The target is the toxin Doc from Bacillota.

Target sequence: MKRLTRHQVLRLHTMLINETGGCYGLRDEGLLDSALNAPFQSFDGEDLYQTVPAKAARLGFSLINNHAFIDGNKRIGILVMLTFLEMNGFTPDCTDDELIQLGLQLAAGQMDDRQLLDWIIDHV

Starting binder sequence: MTELEKRLLANARYLAGKALAIFIRLVRIYGPTGEGPTKEAAAEFFDFMPEIVREHDEAELAQ

Here is the predicted structure of the unmutated complex.
Amino acid sequence: MKRLTRHQVLRLHTMLINETGGCYGLRDEGLLDSALNAPFQSFDGEDLYQTVPAKAARLGFSLINNHAFIDGNKRIGILVMLTFLEMNGFTPDCTDDELIQLGLQLAAGQMDDRQLLDWIIDHV
Amino acid sequence: MTELEKRLLANARYLAGKALAIFIRLVRIYGPTGEGPTKEAAAEFFDFMPEIVREHDEAELAQ
Repeated sequence: MKRLTRHQVLRLHTMLINETGGCYGLRDEGLLDSALNAPFQSFDGEDLYQTVPAKAARLGFSLINNHAFIDGNKRIGILVMLTFLEMNGFTPDCTDDELIQLGLQLAAGQMDDRQLLDWIIDHV
Repeated sequence: MTELEKRLLANARYLAGKALAIFIRLVRIYGPTGEGPTKEAAAEFFDFMPEIVREHDEAELAQ
């Protein structure tokens, strides 16, 4: 299964800030590592998030809500989640307005990772 | 180049293109002008993404 490393995510964040504005910088390295590792955690020898869509939902949710970056947490969370899905054989289809609303709901705490998984499944 | 290596390279470029489309879309949505990234930024992104895919494929080839 293809996954993004911390250094790769940091570089993607810089590219996004360069093009979309905001402050550069990682506020908390531990919060970033937590977000990147959470999808791959196991309990009692079994993965907690067993499918690519389930891992992607946890990844996007945690990147947006852990607030590891000074700025652009919504932007990097959406970019990394969608890129992870593509790299592993899934292509969600939605309008730009639907994607904007998804990001806003996640950032506002109005959608958890299970609801995000349901959204991904409904759009692949 | 072997047939396997050709398929892996083609897949890496395909996925880089898909990832580039996502990047372009997000820059349009969240950027200040509503336009996509600069040509230079798009090229940098496209050159970066195959490294991620290739790293996994090279580990498989080493078996």

All structures and mutation effects described here come from computation, and none has been measured in an experiment.

Problem: Classify the predicted effect of the binder mutation F23Y on affinity: enhancing, neutral, or detrimental?

Solution: Neutral. Phe23, in the binder's first helix, rests against the target's Met15 and Leu16. Tyrosine keeps both contacts and adds a hydrogen bond to the Met15 backbone. That bond may only repay the cost of taking a hydroxyl out of water. The starting sequence remains the working design.

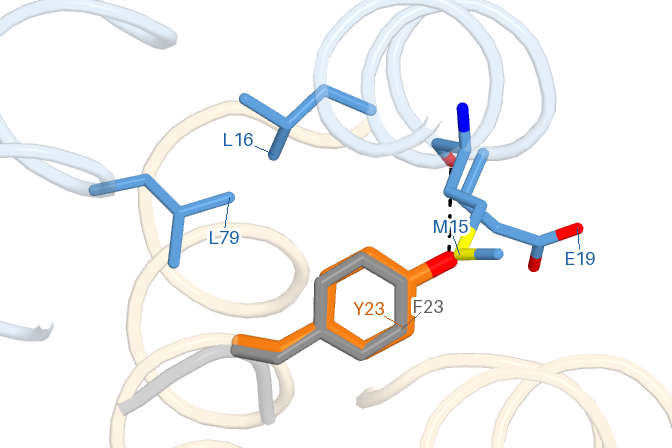
F23Y, with the old side chain in gray, the new one in orange, and target Met15, Leu16, Glu19 and Leu79 in blue. Only one of the repeated predictions is pictured each time, with dashes for its possible hydrogen bonds; the text counts only contacts that most of the models share.

Problem: Is the L15M variant predicted to be the better binder?

Solution: No, it is predicted to be comparable. Leu15, in the binder's first helix, touches target Lys2 and Met87. Methionine, also hydrophobic but more flexible, keeps only Met87, and binder Ile22 loses contact with target Leu79. These losses appear to cost little, but the mutation is not kept.

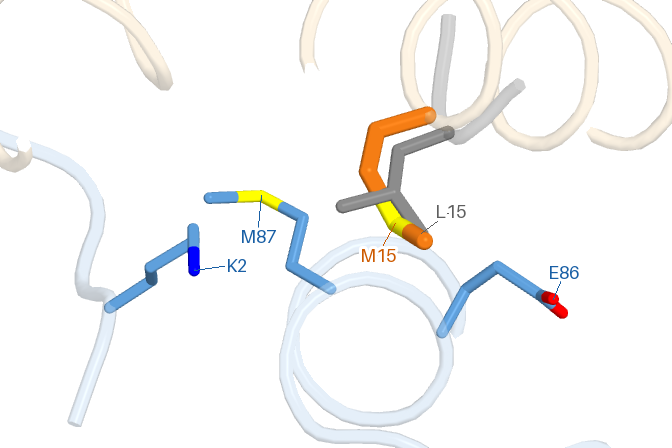
L15M beside target Lys2, Glu86 and Met87.

Problem: Would Y30F+P37I+F45L+V53G be a gain or a loss for predicted binding?

Solution: A large loss. Binder Phe30 keeps the tyrosine's contacts and adds target Ile78, but Ile37 in the binder's loop only grazes target Glu19, where proline sat snugly. In the binder's second helix, Leu45 gives up target Leu12 and Gly53 gives up target Lys2. Thinner packing probably outweighs the few contacts gained, and the variant is dropped.

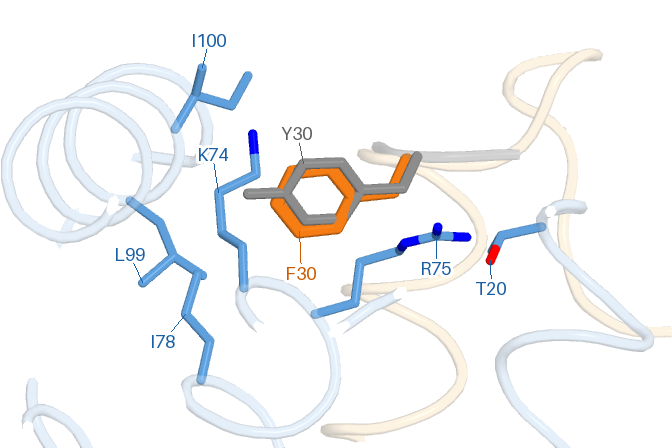
Y30F among target Thr20, Lys74, Arg75 and Ile78.

Problem: Is predicted binding lost with L15W+K18H+F23W+E55H?

Solution: Yes, it declines steeply. Binder Trp15 trades target Lys2 for Thr83 and Glu86, while binder Trp23 trades target Leu16 for Glu19 and Leu79. The binder's His18 adds a hydrogen bond to target Glu86, and its His55 has no lasting partner. Binder Ile22 and Val53 each lose a contact, so the bulky tryptophans may disturb the surrounding fit. The working design stands.

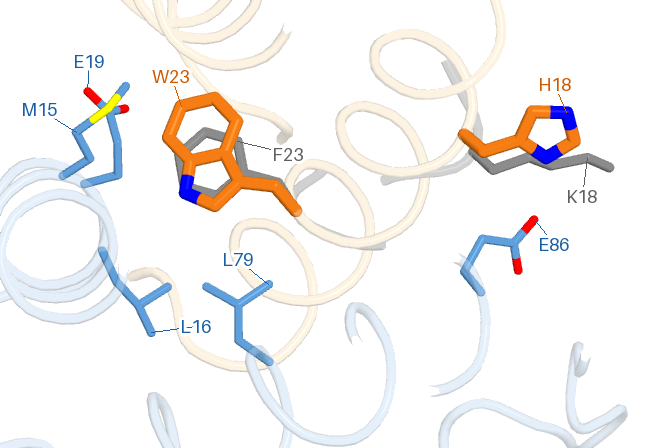
F23W and K18H with target Met15, Leu16, Glu19, Leu79 and Glu86.

Problem: Classify the computed effect of A19T+I22M+R25H+L26F on affinity: enhancing, neutral, or detrimental?

Solution: Strongly detrimental. Binder Arg25 hydrogen-bonds to the backbone of target Cys94 and Thr95 and forms a salt bridge with target Asp96. The shorter histidine replaces these bonds with a hydrogen bond to Asp96. Binder Thr19, Met22 and Phe26 all gain contacts, yet its Phe23 comes away from target Met15 and Leu16. The larger side chains may reseat the first helix, and none of the mutations is kept.

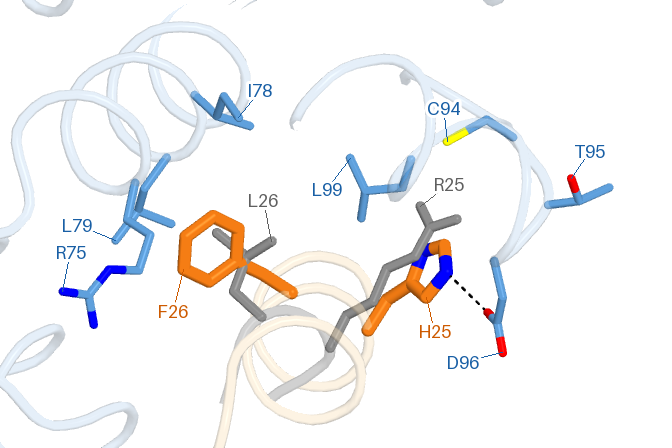
L26F and R25H with target Arg75, Ile78, Leu79, Cys94, Thr95 and Asp96.

Problem: Is F23H+E44K+F48V+E55L predicted to be the better binder?

Solution: No, it is predicted to be much worse. Reversing the charge of binder Glu44 removes its salt bridge with target Arg11 and its contact with target Met15. Binder Val48 cannot reach target Gln8 and Leu12 as the phenyl ring did. The binder's His23 keeps the old partners, while its Leu55 finds none. Damage along the second helix is the likeliest cause, and the variant is discarded.

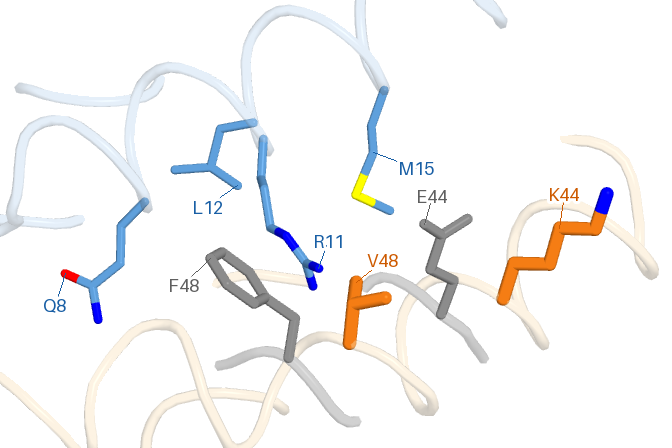
F48V and E44K facing target Gln8, Arg11, Leu12 and Met15.

Problem: Would V53A be a gain or a loss for modelled binding?

Solution: Neither one. Trimming this second-helix valine removes its contact with target Lys2, while binder His56 picks up target Arg3. The valine's contact seems dispensable or easily offset. The working design keeps Val53.

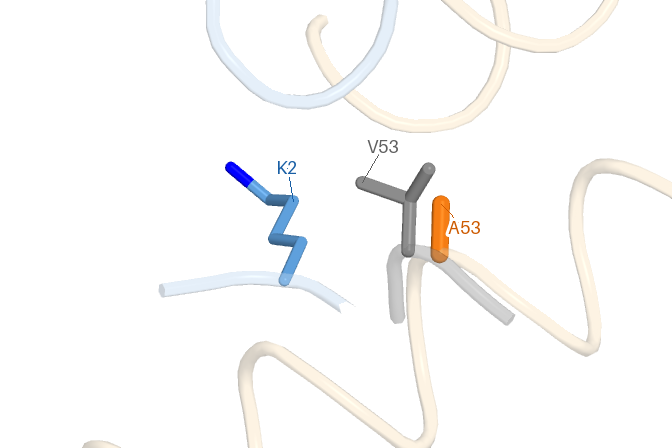
V53A next to target Lys2.

Problem: Is binding expected to be lost with K18E+A19P+L26F+F48Y?

Solution: Yes, it is expected to fall sharply. The variant cannot be placed reliably on the target, so there are no new contacts to interpret. On general grounds, proline at binder position 19 could break the first helix, and Glu18 could repel target Glu86, which the original lysine touches. The variant is rejected.

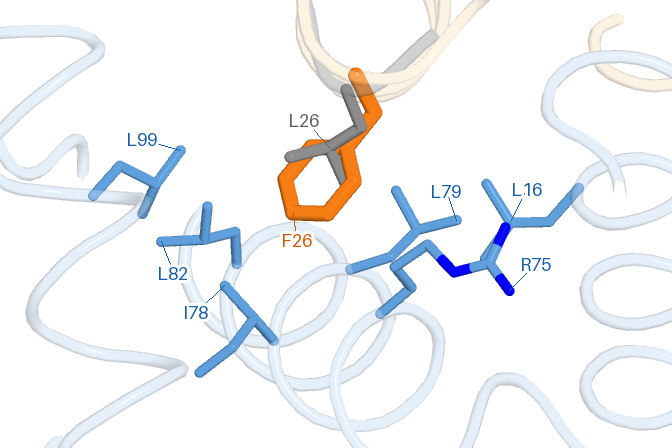
L26F with target Leu16, Arg75, Ile78, Leu79, Leu82 and Leu99.

Problem: Classify the predicted effect of L26I+T38R+V53L+H56N on affinity: enhancing, neutral, or detrimental?

Solution: Enhancing, and this variant becomes the working design. In the binder's loop, Arg38 keeps the backbone hydrogen bond to target Glu19 and adds a salt bridge that threonine cannot make. The longer Leu53 of the binder reaches target Met87 as well as Lys2, and binder Asn56 adds a hydrogen bond to the backbone of target Arg3. Binder Ile26 meets target Ile78 and Leu79 as leucine did. Charge pairing and fuller packing may both help, but no single mutation can be credited.

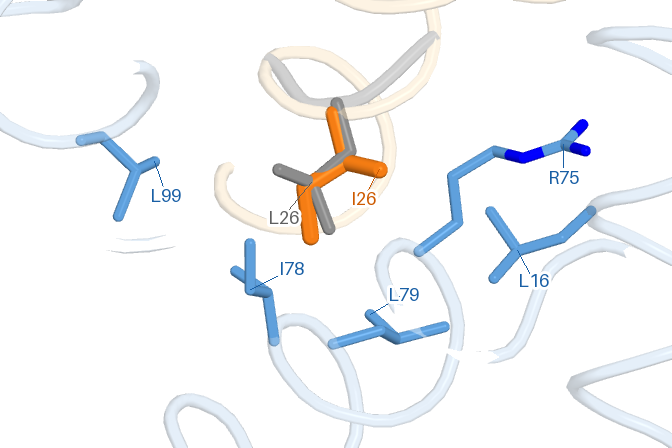
L26I among target Leu16, Arg75, Ile78, Leu79 and Leu99.

Problem: Is P50E predicted to bind better than the new working design?

Solution: Yes, it is predicted to be better, and it is carried forward. Neither proline nor glutamate at binder position 50 makes a lasting target contact, so the effect is probably indirect. Proline interrupts a helix's backbone hydrogen bonds, and removing it may let the second helix lie more favorably. In keeping with that, binder Asp57 and Glu60 now form salt bridges with target Lys2, although binder Glu51 loses one with target Arg11.

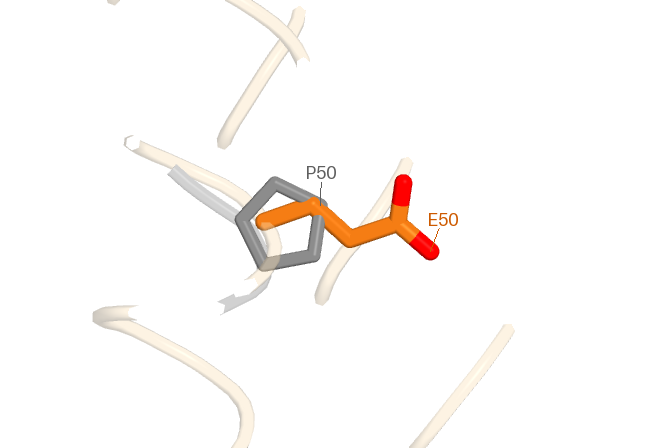
P50E, with no target residue near enough to be drawn.

Problem: Would K18Y+V27Y+P32Y+E60D be a gain or a loss for computed binding?

Solution: A large loss. Binder Tyr18 and Tyr27 keep their predecessors' contacts, but Tyr32 in the loop leaves target Thr20. The binder's shorter Asp60 loses the salt bridge with target Lys2 and the hydrogen bond to the backbone of target Met1. Binder Phe23 also parts from target Met15 and Leu79, perhaps because the added rings crowd the fit. The working design is unchanged.

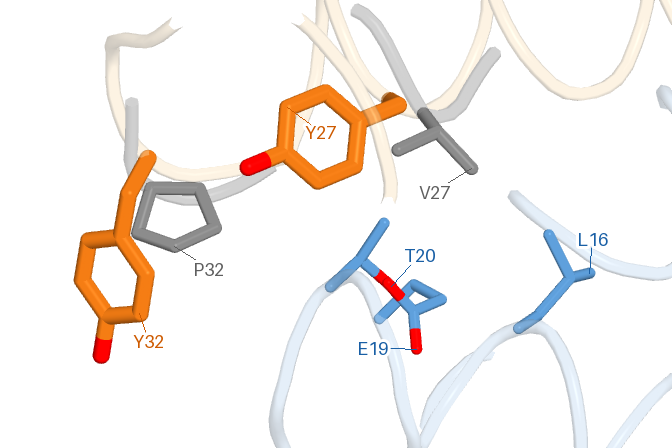
V27Y and P32Y near target Leu16, Glu19 and Thr20.

Problem: Is predicted binding lost with R25Q?

Solution: No, it is preserved. Binder Gln25 loses the bond to target Thr95, but still hydrogen-bonds to the backbone of target Cys94 and leans on target Leu99. A hydrogen bond to target Asp96 replaces the salt bridge. A long polar side chain seems sufficient here even without a charge. With nothing gained, Arg25 stays.

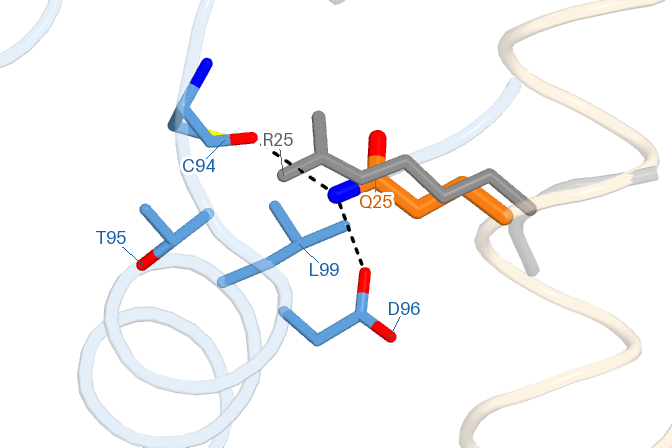
R25Q beside target Cys94, Thr95, Asp96 and Leu99.

Problem: Classify the modelled effect of G31N+E44Q+F48E+N56E on affinity: enhancing, neutral, or detrimental?

Solution: Detrimental. The salt bridge with target Arg11 passes from binder position 44 to Glu48, which lacks the phenyl ring's contacts with target Gln8 and Leu12. Binder Glu56 drops the bond to the backbone of target Arg3, while binder Asn31 gains one to that of target Glu19. A carboxylate is probably a poor cover for the hydrophobic surface under Phe48. The variant is set aside.

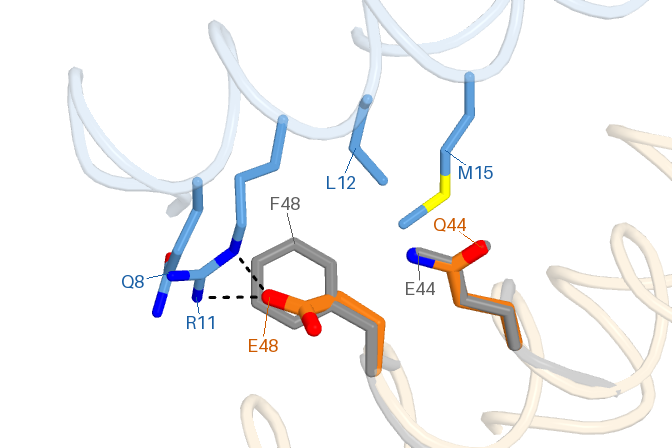
F48E and E44Q facing target Gln8, Arg11, Leu12 and Met15.

Problem: Is the I26L variant predicted to be the better binder?

Solution: No, it is predicted to be comparable. Restoring the binder's original leucine keeps the contacts with target Ile78 and Leu79, so this hydrophobic patch accepts either isomer. This suggests that the earlier gain involving L26I owed more to the accompanying mutations. The working design retains Ile26.

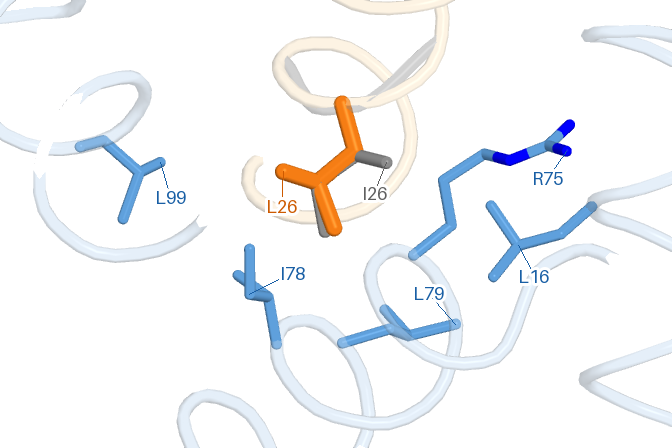
I26L among target Leu16, Arg75, Ile78, Leu79 and Leu99.

Problem: Would Y30F alone be a gain or a loss for predicted binding?

Solution: Neither one. At the end of the binder's first helix, either ring lies against target Lys74, Arg75 and Ile78, so the hydroxyl appears unnecessary. The earlier loss involving Y30F therefore probably came from the other mutations, though the background differed. Tyr30 stays.

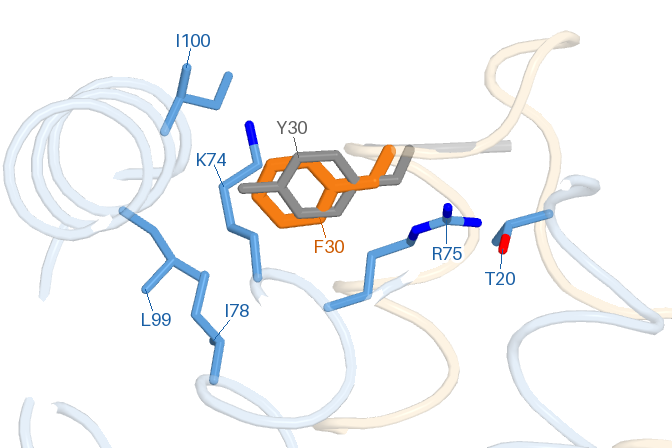
Y30F with target Thr20, Lys74, Arg75 and Ile78.

Problem: Is computed binding lost with L15F+R25K+R28K+I52M?

Solution: Yes, it declines. Binder Lys25 keeps the salt bridge with target Asp96 but loses the bond to target Thr95, and binder Lys28 loses its Asp96 bridge altogether. The binder's Phe15 settles against target Glu86 and Met87, and its Met52 keeps the old contacts. Lysine may be a poor substitute for arginine's broad hydrogen-bonding group, though the bridge from binder Glu44 to target Arg11 also disappears. The variant is dropped.

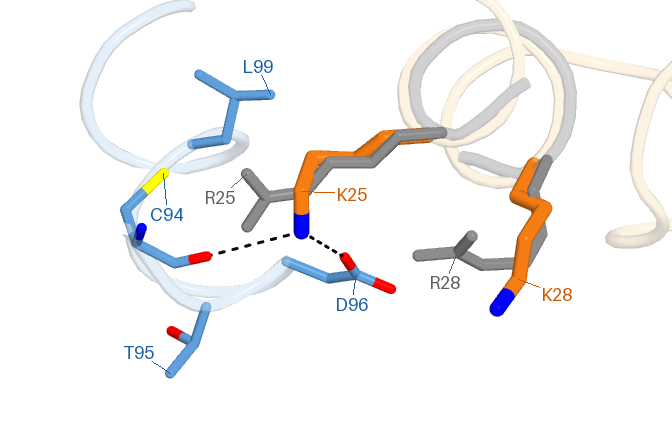
R25K and R28K near target Cys94, Thr95, Asp96 and Leu99.

Problem: Classify the expected effect of A12Q+I26V+R38T+D47N on affinity: enhancing, neutral, or detrimental?

Solution: Neutral. Binder positions 12 and 47 have no lasting target contact before or after. The binder's smaller Val26 only brushes target Ile78 and Leu79, and its Thr38 keeps the backbone hydrogen bond to target Glu19 without the salt bridge. The contacts do not explain why these losses cost so little. The working design stands.

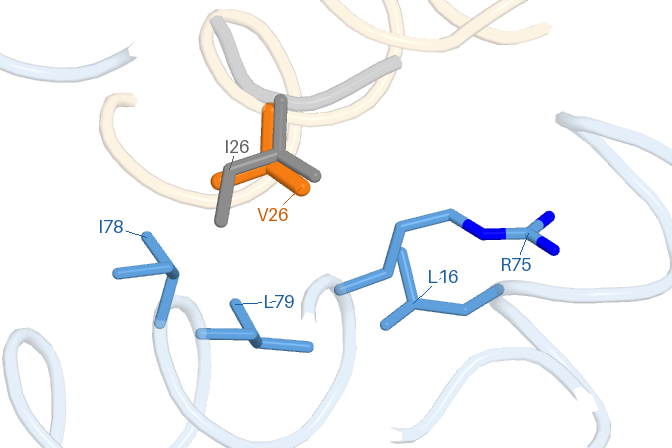
I26V beside target Leu16, Arg75, Ile78 and Leu79.

Problem: Is L15R+R38K+N56V+E60D predicted to be the better binder?

Solution: No, it is predicted to be worse. Binder Arg15 hydrogen-bonds to the backbone of target Met87 but brings a positive charge close to target Lys2. Binder Val56 and Asp60 lose the hydrogen bonds to the backbones of target Arg3 and Met1, respectively, while binder Lys38 preserves both links to target Glu19. A poorer match to the target's N-terminus is the probable cause, and the variant is not kept.

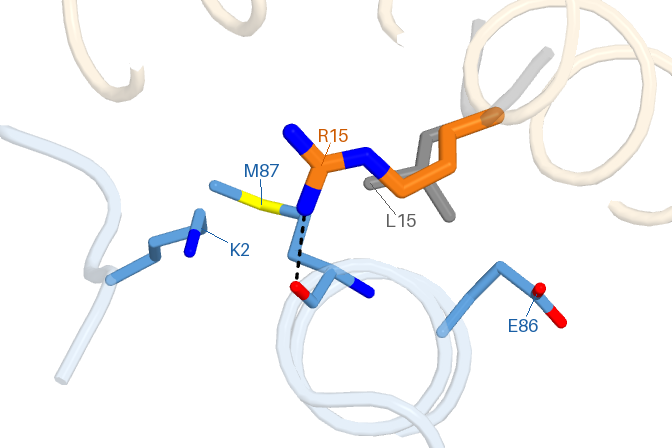
L15R beside target Lys2, Glu86 and Met87.

Problem: Would L15A+R38L+F45L+N56H be a gain or a loss for modelled binding?

Solution: A large loss. Binder Leu38 loses both the salt bridge and the backbone hydrogen bond to target Glu19. Binder Leu45 keeps target Met15 but no longer reaches Leu12 or Leu79. The binder's Ala15 gives up only glancing contacts and its His56 keeps those of asparagine, which points to positions 38 and 45 without separating them. The variant is discarded.

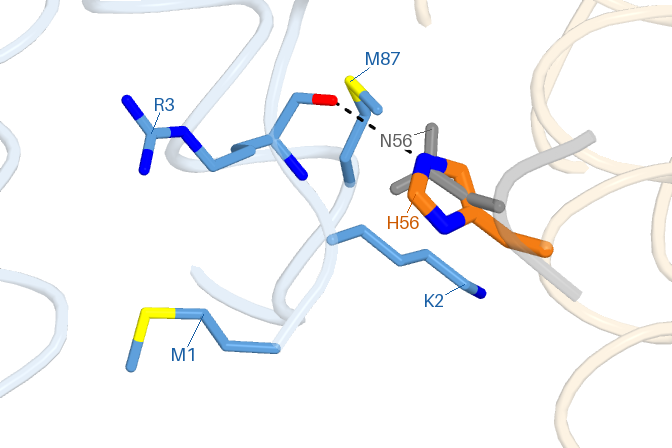
N56H with target Met1, Lys2, Arg3 and Met87.

The best design overall carries L26I+T38R+P50E+V53L+H56N. It is predicted to bind far better than the starting binder, and its interface is modelled with confidence.

Final binder sequence: MTELEKRLLANARYLAGKALAIFIRIVRIYGPTGEGPRKEAAAEFFDFMEEILRENDEAELAQ

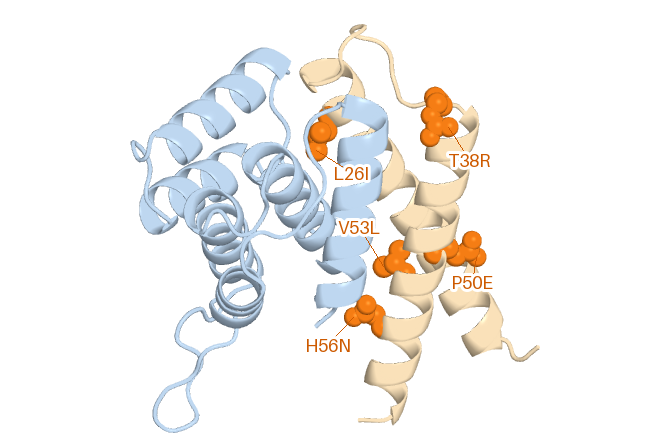
The whole final complex, with the target in pale blue, the binder in pale orange and the side chains that differ from the start as orange spheres.

The predictions favor a binder whose two helices cover the target's Leu12, Met15, Leu16, Ile78 and Leu79 with hydrophobic side chains. That means aromatic rings at binder positions 23, 45 and 48 and medium-sized aliphatic groups at 22 and 26. Either phenylalanine or tyrosine serves at 23 and 30.

Around this core, they favor matched polar partners: binder Arg25 and Arg28 for target Asp96, with glutamine acceptable at 25, and binder Glu44 for target Arg11. At binder position 38, the backbone hydrogen bond to target Glu19 seems to matter more than the charge. A second helix without proline at 50 presents the binder's Leu53, Asn56, Asp57 and Glu60 to the target's N-terminus, especially Lys2.

The cautions come from combined mutations and are therefore less certain. The predictions disfavor shrinking the binder's Phe45 or Phe48, reversing the charge at 44, swapping both first-helix arginines at 25 and 28 for lysine, loading that helix with bulky rings or a proline, and placing a positive charge beside target Lys2.